# Nanobody swaps against Immunity protein 7

Target, bacterial Immunity protein 7: MKHSWRITKYWQRTPEGYLGSPTEEWTDFSDVGKRVSIEDYLVVEDAYLDAIRRFCIGIGVESLRIQSLERRDSRGYHEGQSLDLYGIERVVRDVLRNVIWCKLVSDSAEVHFGYDYYMYVVSSVDAEAALAEADPLLNIEPFLSPYLPEMDE

Starting nanobody binder, numbered sequentially along its chain: QVQLQESGGGLVQAGGSLRLSCTTSGFTFPEFAVSWFRQAPGEEREFVGEIKMATGRTRYADSVKGRFTISRDNAKNTFYLQMNSLKTEDTAVYYCARGYRPFVTDDEEDYSPWGQGTQVTVSS

A model of the two together, with the target as the first chain:
């Protein structure tokens, strides 16, 4: 797949060039009710879900499969499970809330999740137009996903 | 290509302090964590704490909270484990390792690569 983007809520760069924030920024679902209110968290969560929805619709992806599933409780998900758009949004929400971790994959598109609300979308076709309409709260940049198989040599 | 090397281990009296270093090289992407583990003779490897590269946020095992602090020096590509109020139970080989999955557990399979280890011995 030839197109890859990184999606984050971060707009500041460290001297090393990473996107991040000083120690006061919330970076994990366990921060809800502490460093961030549930209301403010939900605004950001909705932005991430909107970006995924726009990505999938914009490039014509109607389903993705769960790959490399890890979970902390039972939610009925299983490895290789095929998800429609509603299922994709439910899984993404559960990943953002630290309920499970996985990749979402197909022959033409993938969604990957990193630490600290770093999310990546990968596609065979250009998704720039679809992603350009995502919530401006999100910083979306061309960036090669570190979760692609060819990163191991 | 990604490599980690620990240093700074040694012998210290109980109640004392020691700072370990983890020097890193070959990292090609910004999203990872550096974690400290330890292993006492005859025991399994035990999680100590981690620092996330992008944000600098840390977390610790309950057994070391309030006594150990992880930090980084971005200019030197080095991560530190500051160990204070050391106990004889802290005696172990200490390892640093790269975590690359956000759903990090105590499972060694979630970390690659590992440093070679540095011995810390706390005497009474």
């Amino acid at each position: 797949m030839k197109h890859s983007w990184r999606i984050t809520k971060y707009w500041q760069r460290t001297p090393e060039g990473y996107l991040g924030s000083p120690t006061e920024e919330w970076t994990d679902f366990s921060d809800v009710g502490k460093r961030v209110s549930i209301e403010d968290y939900l605004v950001v969560e909705d932005a991430y879900l909107d970006a995924i929805r726009r990505f999938c619709i914009g490039i014509g992806v109607e389903s993705l499969r769960i790959q490399s599933l890890e979970r902390r409780d039972s939610r009925g998900y299983h490895e290789g499970q095929s998800l429609d758009l509603y299922g994709i949004e439910r899984v993404v929400r559960d990943v953002l809330r630290n309920v499970i971790w996985c990749k979402l994959v197909s022959d033409s598109a993938e969604v990957h999740f990193g630490y600290d609300y770093y999310m990546y979308v990968v596609s065979s076709v250009d998704a720039e137009a679809a992603l350009a309409e995502a919530d401006p709260l999100l910083n979306i940049e061309p960036f090669l996903s570190p979760y692609l198989p060819e990163m191991d040599e | 290509q990604v490599q980690l090397q620990e240093s700074g281990g040694g012998l210290v009296q109980a109640g004392g302090s020691l700072r370990l270093s983890c020097t890193t090289s070959g990292f090609t992407f910004p999203e990872f964590a550096v974690s400290w583990f330890r292993q006492a003779p005859g025991e399994e490897r035990e999680f100590v704490g981690e620092i996330k590269m992008a944000t600098g946020r840390t977390r610790y095992a309950d057994s070391v909270k309030g006594r150990f602090t992880i930090s980084r020096d971005n200019a030197k590509n080095t991560f530190y484990l500051q160990m204070n109020s050391l106990k004889t139970e802290d005696t172990a080989v200490y390892y640093c390792a790269r975590g690359y999955r956000p759903f990090v557990t105590d499972d060694e399979e979630d970390y690659s690569p590992w440093g070679q280890g540095t011995q810390v011995t706390v005497s009474s």

All structures and outcomes here are computed, and none has been confirmed by experiment.

## 1. M53→V + R57→Q

Would ordering M53→V + R57→Q give a better binder than the starting design?

Prediction: No, a worse one.

In the binder's CDR2, M53 rests against target Y18. R57 forms a salt bridge with target D31 and a hydrogen bond to the backbone of target E25. The mutant cannot be placed reliably, so neither swap can be singled out. The starting design remains the parent, the best design so far.

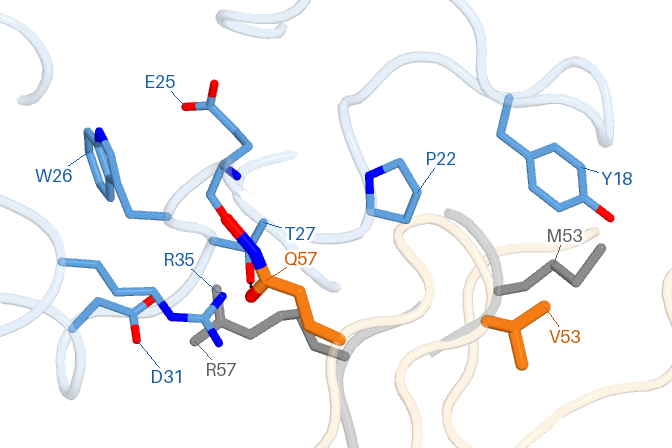
Binder swaps M53→V + R57→Q near target Y18, E25, D31 and R35, with old side chains gray, new ones orange and target residues blue. The close-ups each come from a single predicted structure, whose polar contacts are dashed; the text counts only contacts that most of the models share.

## 2. R57→I + F103→Y

Will the target be bound less tightly after R57→I + F103→Y?

Prediction: Yes, less tightly.

Binder F103, in CDR3, nestles among target E70 to R72 and N98 to W101. Tyrosine adds a hydroxyl there, while isoleucine at 57 cannot pair with target D31. Either could hurt, but the modelled complex is too uncertain to tell. Both swaps are dropped.

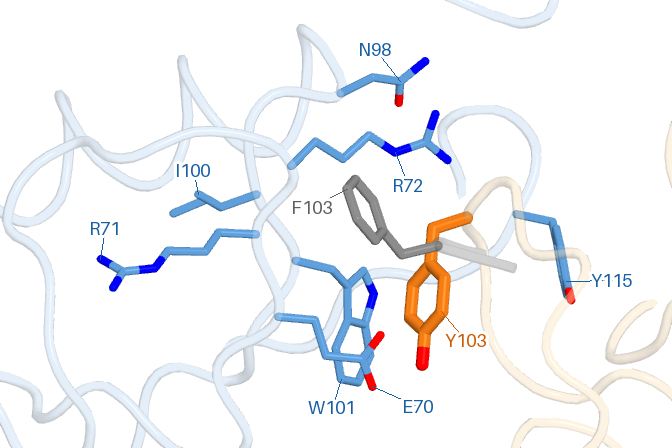
Binder F103→Y, overlaid on the parent's pose, among target E70, R71, R72 and W101.

## 3. G99→Y

If we introduce G99→Y, should we expect the binder to improve?

Prediction: No, expect a decline.

Binder G99, in CDR3, only grazes target Y115. A tyrosine ring may need more room than this spot offers, although the mutant gives no dependable structure to confirm that. The parent stays.

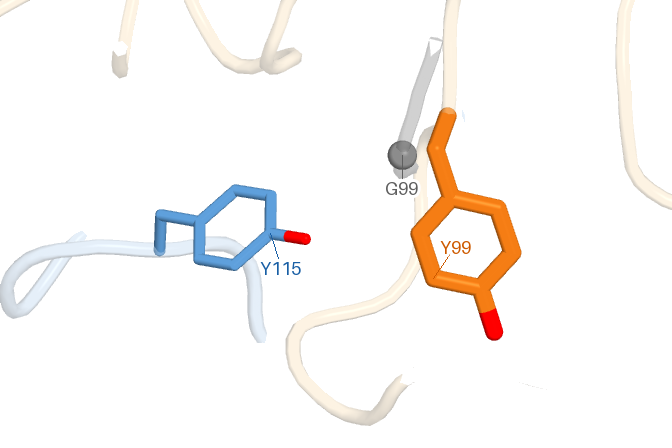
Binder G99→Y beside target Y115.

## 4. Y100→R

Relative to the parent, would Y100→R be expected to raise or lower binding?

Prediction: Raise it, most likely by a lot.

Binder Y100, in CDR3, has a backbone hydrogen bond with target Y147, whereas arginine hardly reaches that residue. These contacts do not explain the gain. One possibility is that extra positive charge suits a site rich in acidic residues. This mutant becomes the parent.

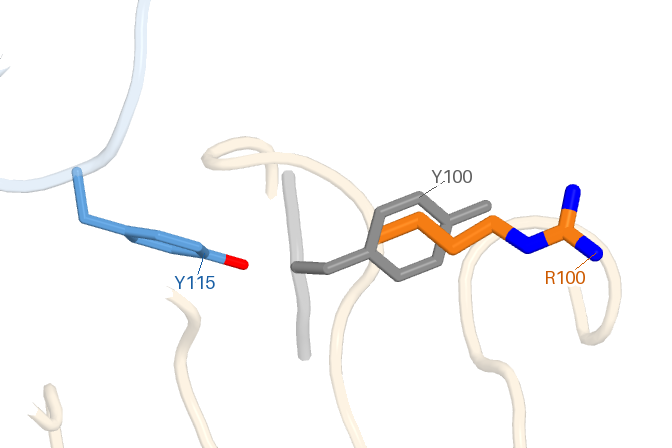
Binder Y100→R with target Y115.

## 5. E31→F + A54→W

Up, down or flat: how does E31→F + A54→W affect binding?

Prediction: Down, steeply.

Binder E31, in CDR1, forms a salt bridge with target R6 and lies against target Y118 and F143. A54, in CDR2, also meets target Y118. No convincing complex emerges with the large aromatics. Lost charge pairing and crowding are both plausible causes, and neither swap is kept.

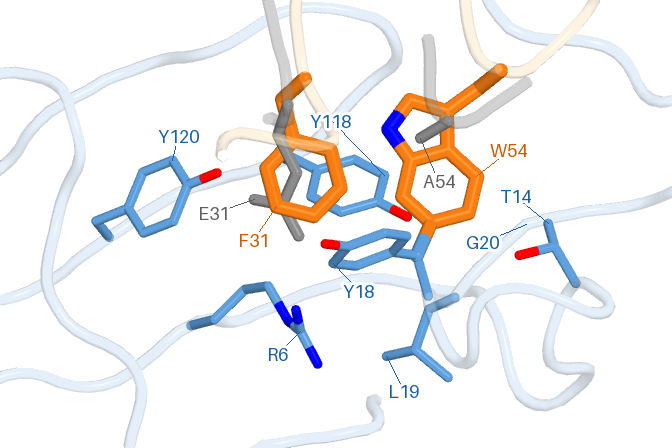
Binder E31→F + A54→W near target R6, Y18, Y118 and Y120.

## 6. R57→L

Would ordering R57→L give a better binder than we have now?

Prediction: No, a much worse one.

In this parent, binder R57 hydrogen-bonds to target T27 and pairs with target D31, despite the positive target R35 nearby. Leucine would remove that repulsion but can make neither polar contact. Its placement is uncertain, yet the result suggests that arginine's attractions outweigh the repulsion. R57 stays.

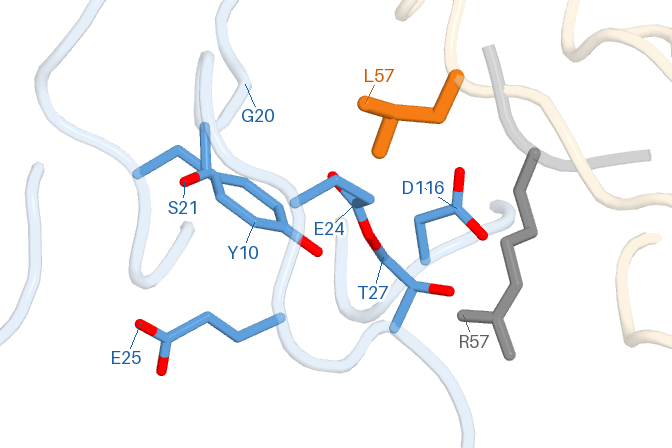
Binder R57→L with target S21, E25, T27 and D116.

## 7. P30→R

Will the target be bound less tightly after P30→R?

Prediction: No, more tightly.

Binder P30, in CDR1, just brushes target Y18, while the longer arginine lies against it, a common arrangement for arginine and an aromatic ring. Binder E31 gains contact with target P146 and binder F32 with target Y115, though framework N74 leaves target E16. Removing proline may also help the loop settle. The swap is carried forward.

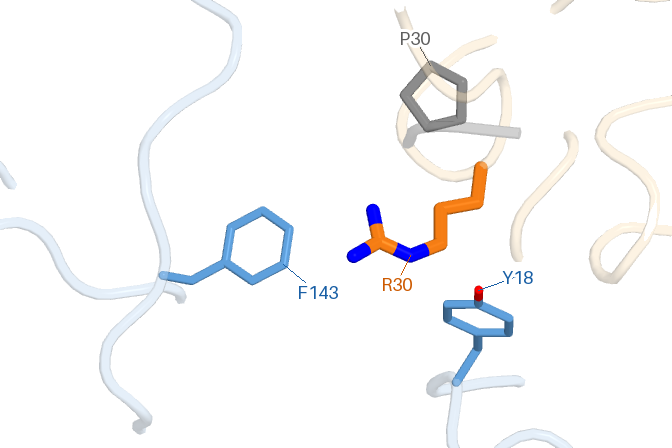
Binder P30→R near target Y18 and F143.

## 8. E31→D

If we introduce E31→D, should we expect an improvement?

Prediction: No, expect a large decline.

Binder E31 pairs with target R6, hydrogen-bonds to target Y120 and touches target Y118, F143 and P146. Aspartate keeps only the P146 contact, and binder F32 loses target Y115, P146 and Y147. The charge is unchanged but the side chain is one carbon shorter, so reach appears to matter. The parent keeps glutamate.

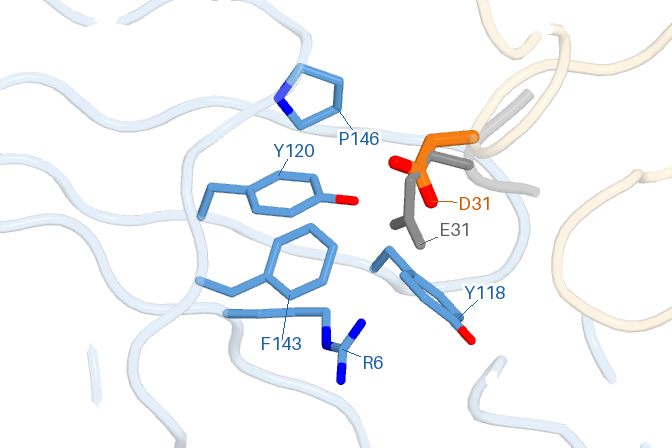
Binder E31→D among target R6, Y118, Y120, F143 and P146.

## 9. A54→Y

Compared with the parent, should A54→Y raise or lower binding?

Prediction: Lower it, most likely by a wide margin.

The small binder A54 sits against target Y118, and with tyrosine the binder has no trustworthy placement. Together with the earlier tryptophan mutant, this suggests little room for a ring. Alanine is retained.

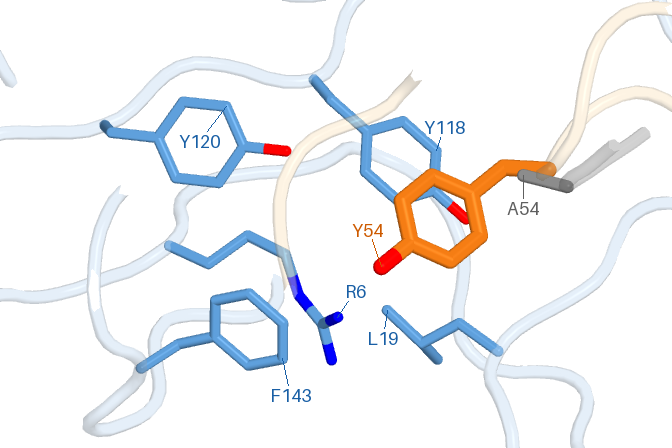
Binder A54→Y, overlaid on the parent's pose, near target R6, L19, Y118 and Y120.

## 10. R30→F + A33→Y

Up, down or flat: what does R30→F + A33→Y do to binding?

Prediction: Far down.

In CDR1, binder R30 leans on target Y18 and binder A33 on target Y115. Tyrosine may overfill alanine's space, or phenylalanine may be a poor substitute for arginine. The mutant's geometry is too doubtful to decide, and the parent stands.

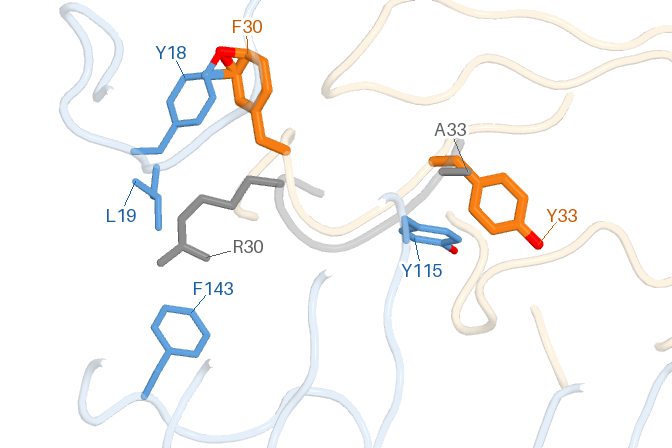
Binder R30→F + A33→Y near target Y18, Y115 and F143.

## 11. K52→R + G99→N

Would ordering K52→R + G99→N give a better binder than the parent?

Prediction: Yes, a better one.

Binder K52, in CDR2, touches target Y115 and D116. Arginine does too, and its broad charged tip forms salt bridges with target D28 and D116. Binder N99 hydrogen-bonds to target Y115, which glycine only skims. Binder R57 also trades a hydrogen bond to the target E25 backbone for one to target S30. Either swap could account for the gain, and both enter the parent.

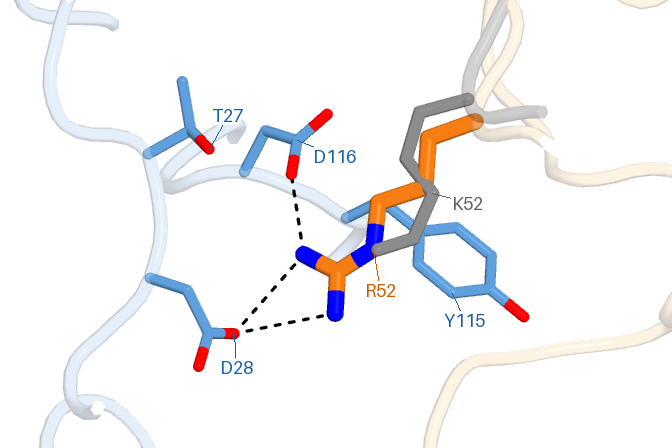
Binder K52→R near target T27, D28, Y115 and D116.

## 12. R57→S

Will the target be held less tightly after R57→S?

Prediction: Yes, far less tightly.

Binder R57 hydrogen-bonds to target T27 and S30 and pairs with target D31. Serine makes only glancing contact with target T27 and D116, and binder R52 loses its salt bridge to target D28. As with the other replacements at 57, arginine's combination of length and charge seems to be missed. The swap is discarded.

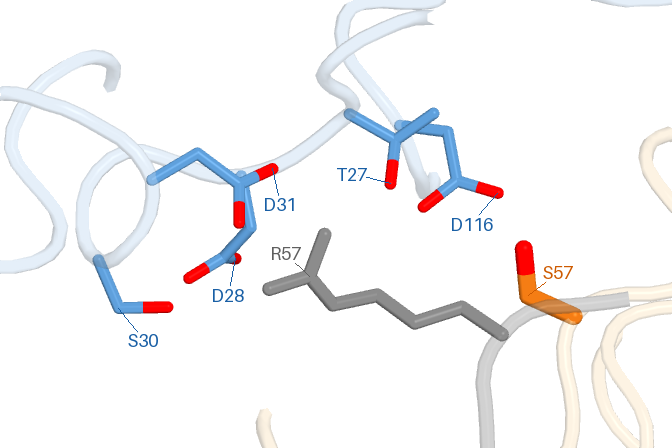
Binder R57→S near target T27, D28, S30 and D31.

## 13. R52→K + T55→V

If we introduce R52→K + T55→V, should the binder improve?

Prediction: No, expect a sharp decline.

Lysine at 52 keeps the salt bridge to target D116 but loses the one to target D28. Valine at 55, also in CDR2, still touches target T27 but lacks the hydroxyl that threonine offers target D116. Both losses may contribute. The parent is unchanged.

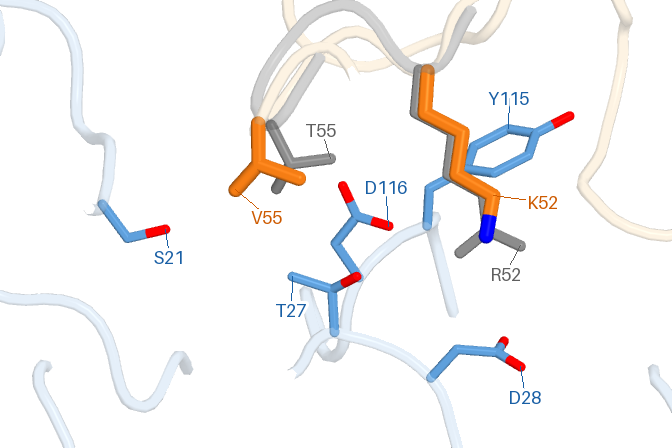
Binder R52→K + T55→V near target T27, D28, Y115 and D116.

## 14. R52→Y

Relative to the parent, would R52→Y raise or lower binding?

Prediction: Lower it greatly, most likely.

Neutral tyrosine cannot reproduce the salt bridges from binder R52 to target D28 and D116. That is a likely cause, though the mutant's own contacts cannot be read with confidence. R52 stays.

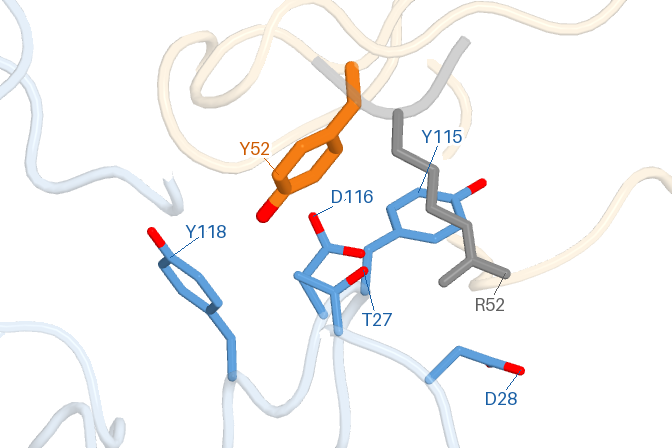
Binder R52→Y near target D28, Y115, D116 and Y118.

## 15. E31→S + N99→V

Up, down or flat: how does binding respond to E31→S + N99→V?

Prediction: Down, by a lot.

Serine at 31 lacks the charge to pair with target R6, and valine's side chain at 99 cannot hydrogen-bond to target Y115. With no reliable complex, their shares of the loss remain unknown. Neither swap is kept.

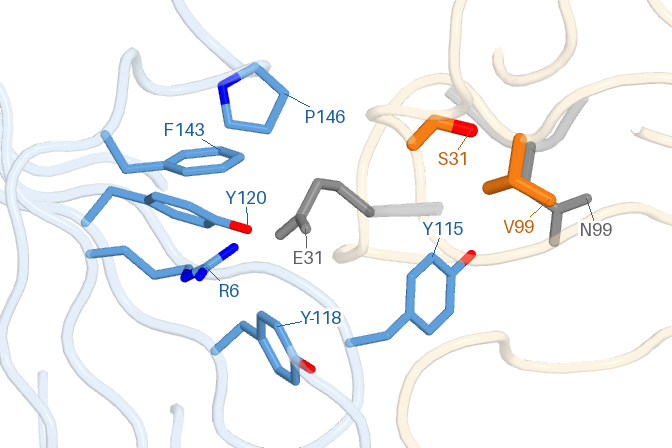
Binder E31→S + N99→V, overlaid on the parent's pose, near target R6, Y115 and Y120.

## 16. T55→R + P102→Q

Would ordering T55→R + P102→Q give us a better binder?

Prediction: No, a far worse one.

Binder T55 hydrogen-bonds to target D116, and P102, in CDR3, fits against target W101, G114, Y115 and Y147. In the mutant, R55 forms a salt bridge with target D116 and Q102 hydrogen-bonds to target Y147. However, the binder shifts, separating its R30 from target Y18 and its E31 from target R6 and Y118. The new contacts apparently fail to repay those losses, so the parent stays.

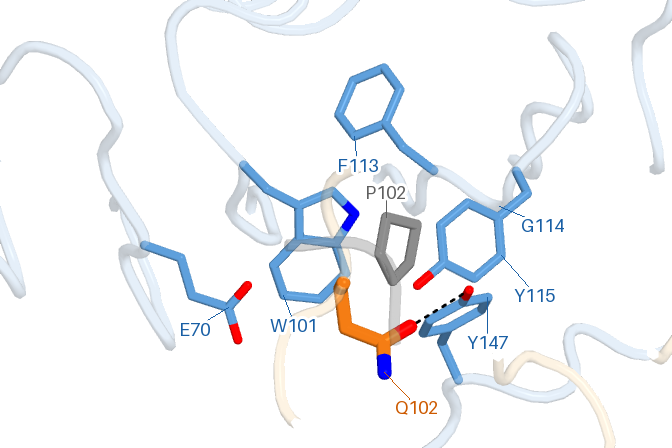
Binder P102→Q among target E70, W101, Y115 and Y147.

## 17. P102→L

Will the target be bound less tightly after P102→L?

Prediction: Yes, much less tightly.

Binder P102 tucks among target W101, Y115 and Y147. Leucine is also nonpolar, yet it yields no credible placement. Proline's compact shape or backbone rigidity may be what counts, which would also fit the glutamine mutant. Proline stays.

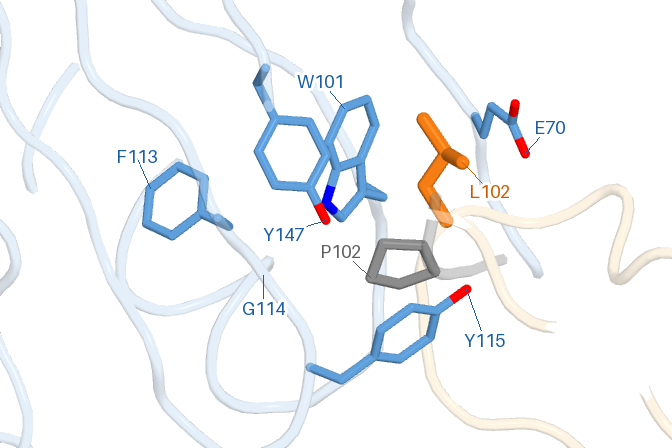
Binder P102→L among target W101, G114, Y115 and Y147.

## What this target wants

The best design carries P30→R + K52→R + G99→N + Y100→R and is predicted to bind far better than the start, with a confidently modelled interface.

Its sequence: QVQLQESGGGLVQAGGSLRLSCTTSGFTFREFAVSWFRQAPGEEREFVGEIRMATGRTRYADSVKGRFTISRDNAKNTFYLQMNSLKTEDTAVYYCARNRRPFVTDDEEDYSPWGQGTQVTVSS

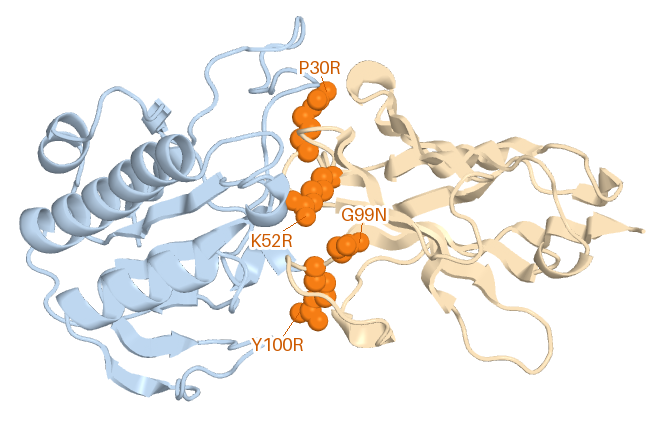
The whole final complex, with the target pale blue, the binder pale orange and side chains that differ from the start as orange spheres.

The predictions favor long, charged binder side chains facing opposite charges: E31 for target R6, R52 for target D28 and D116, and R57 for target D31. They also favor arginine at 30, against target Y18, and at 100, for reasons the contacts leave open.

Around the target's aromatic residues, the favored design keeps compact A33, A54 and P102, with binder F103 beside target W101. Small polar T55 and N99 supply hydrogen bonds to target D116 and Y115, respectively. Support for A33, T55, N99 and F103 comes only from combined swaps.

The predictions argue against shortening binder E31, removing the charge at 52 or 57, putting large rings at 54 or 99, and replacing P102.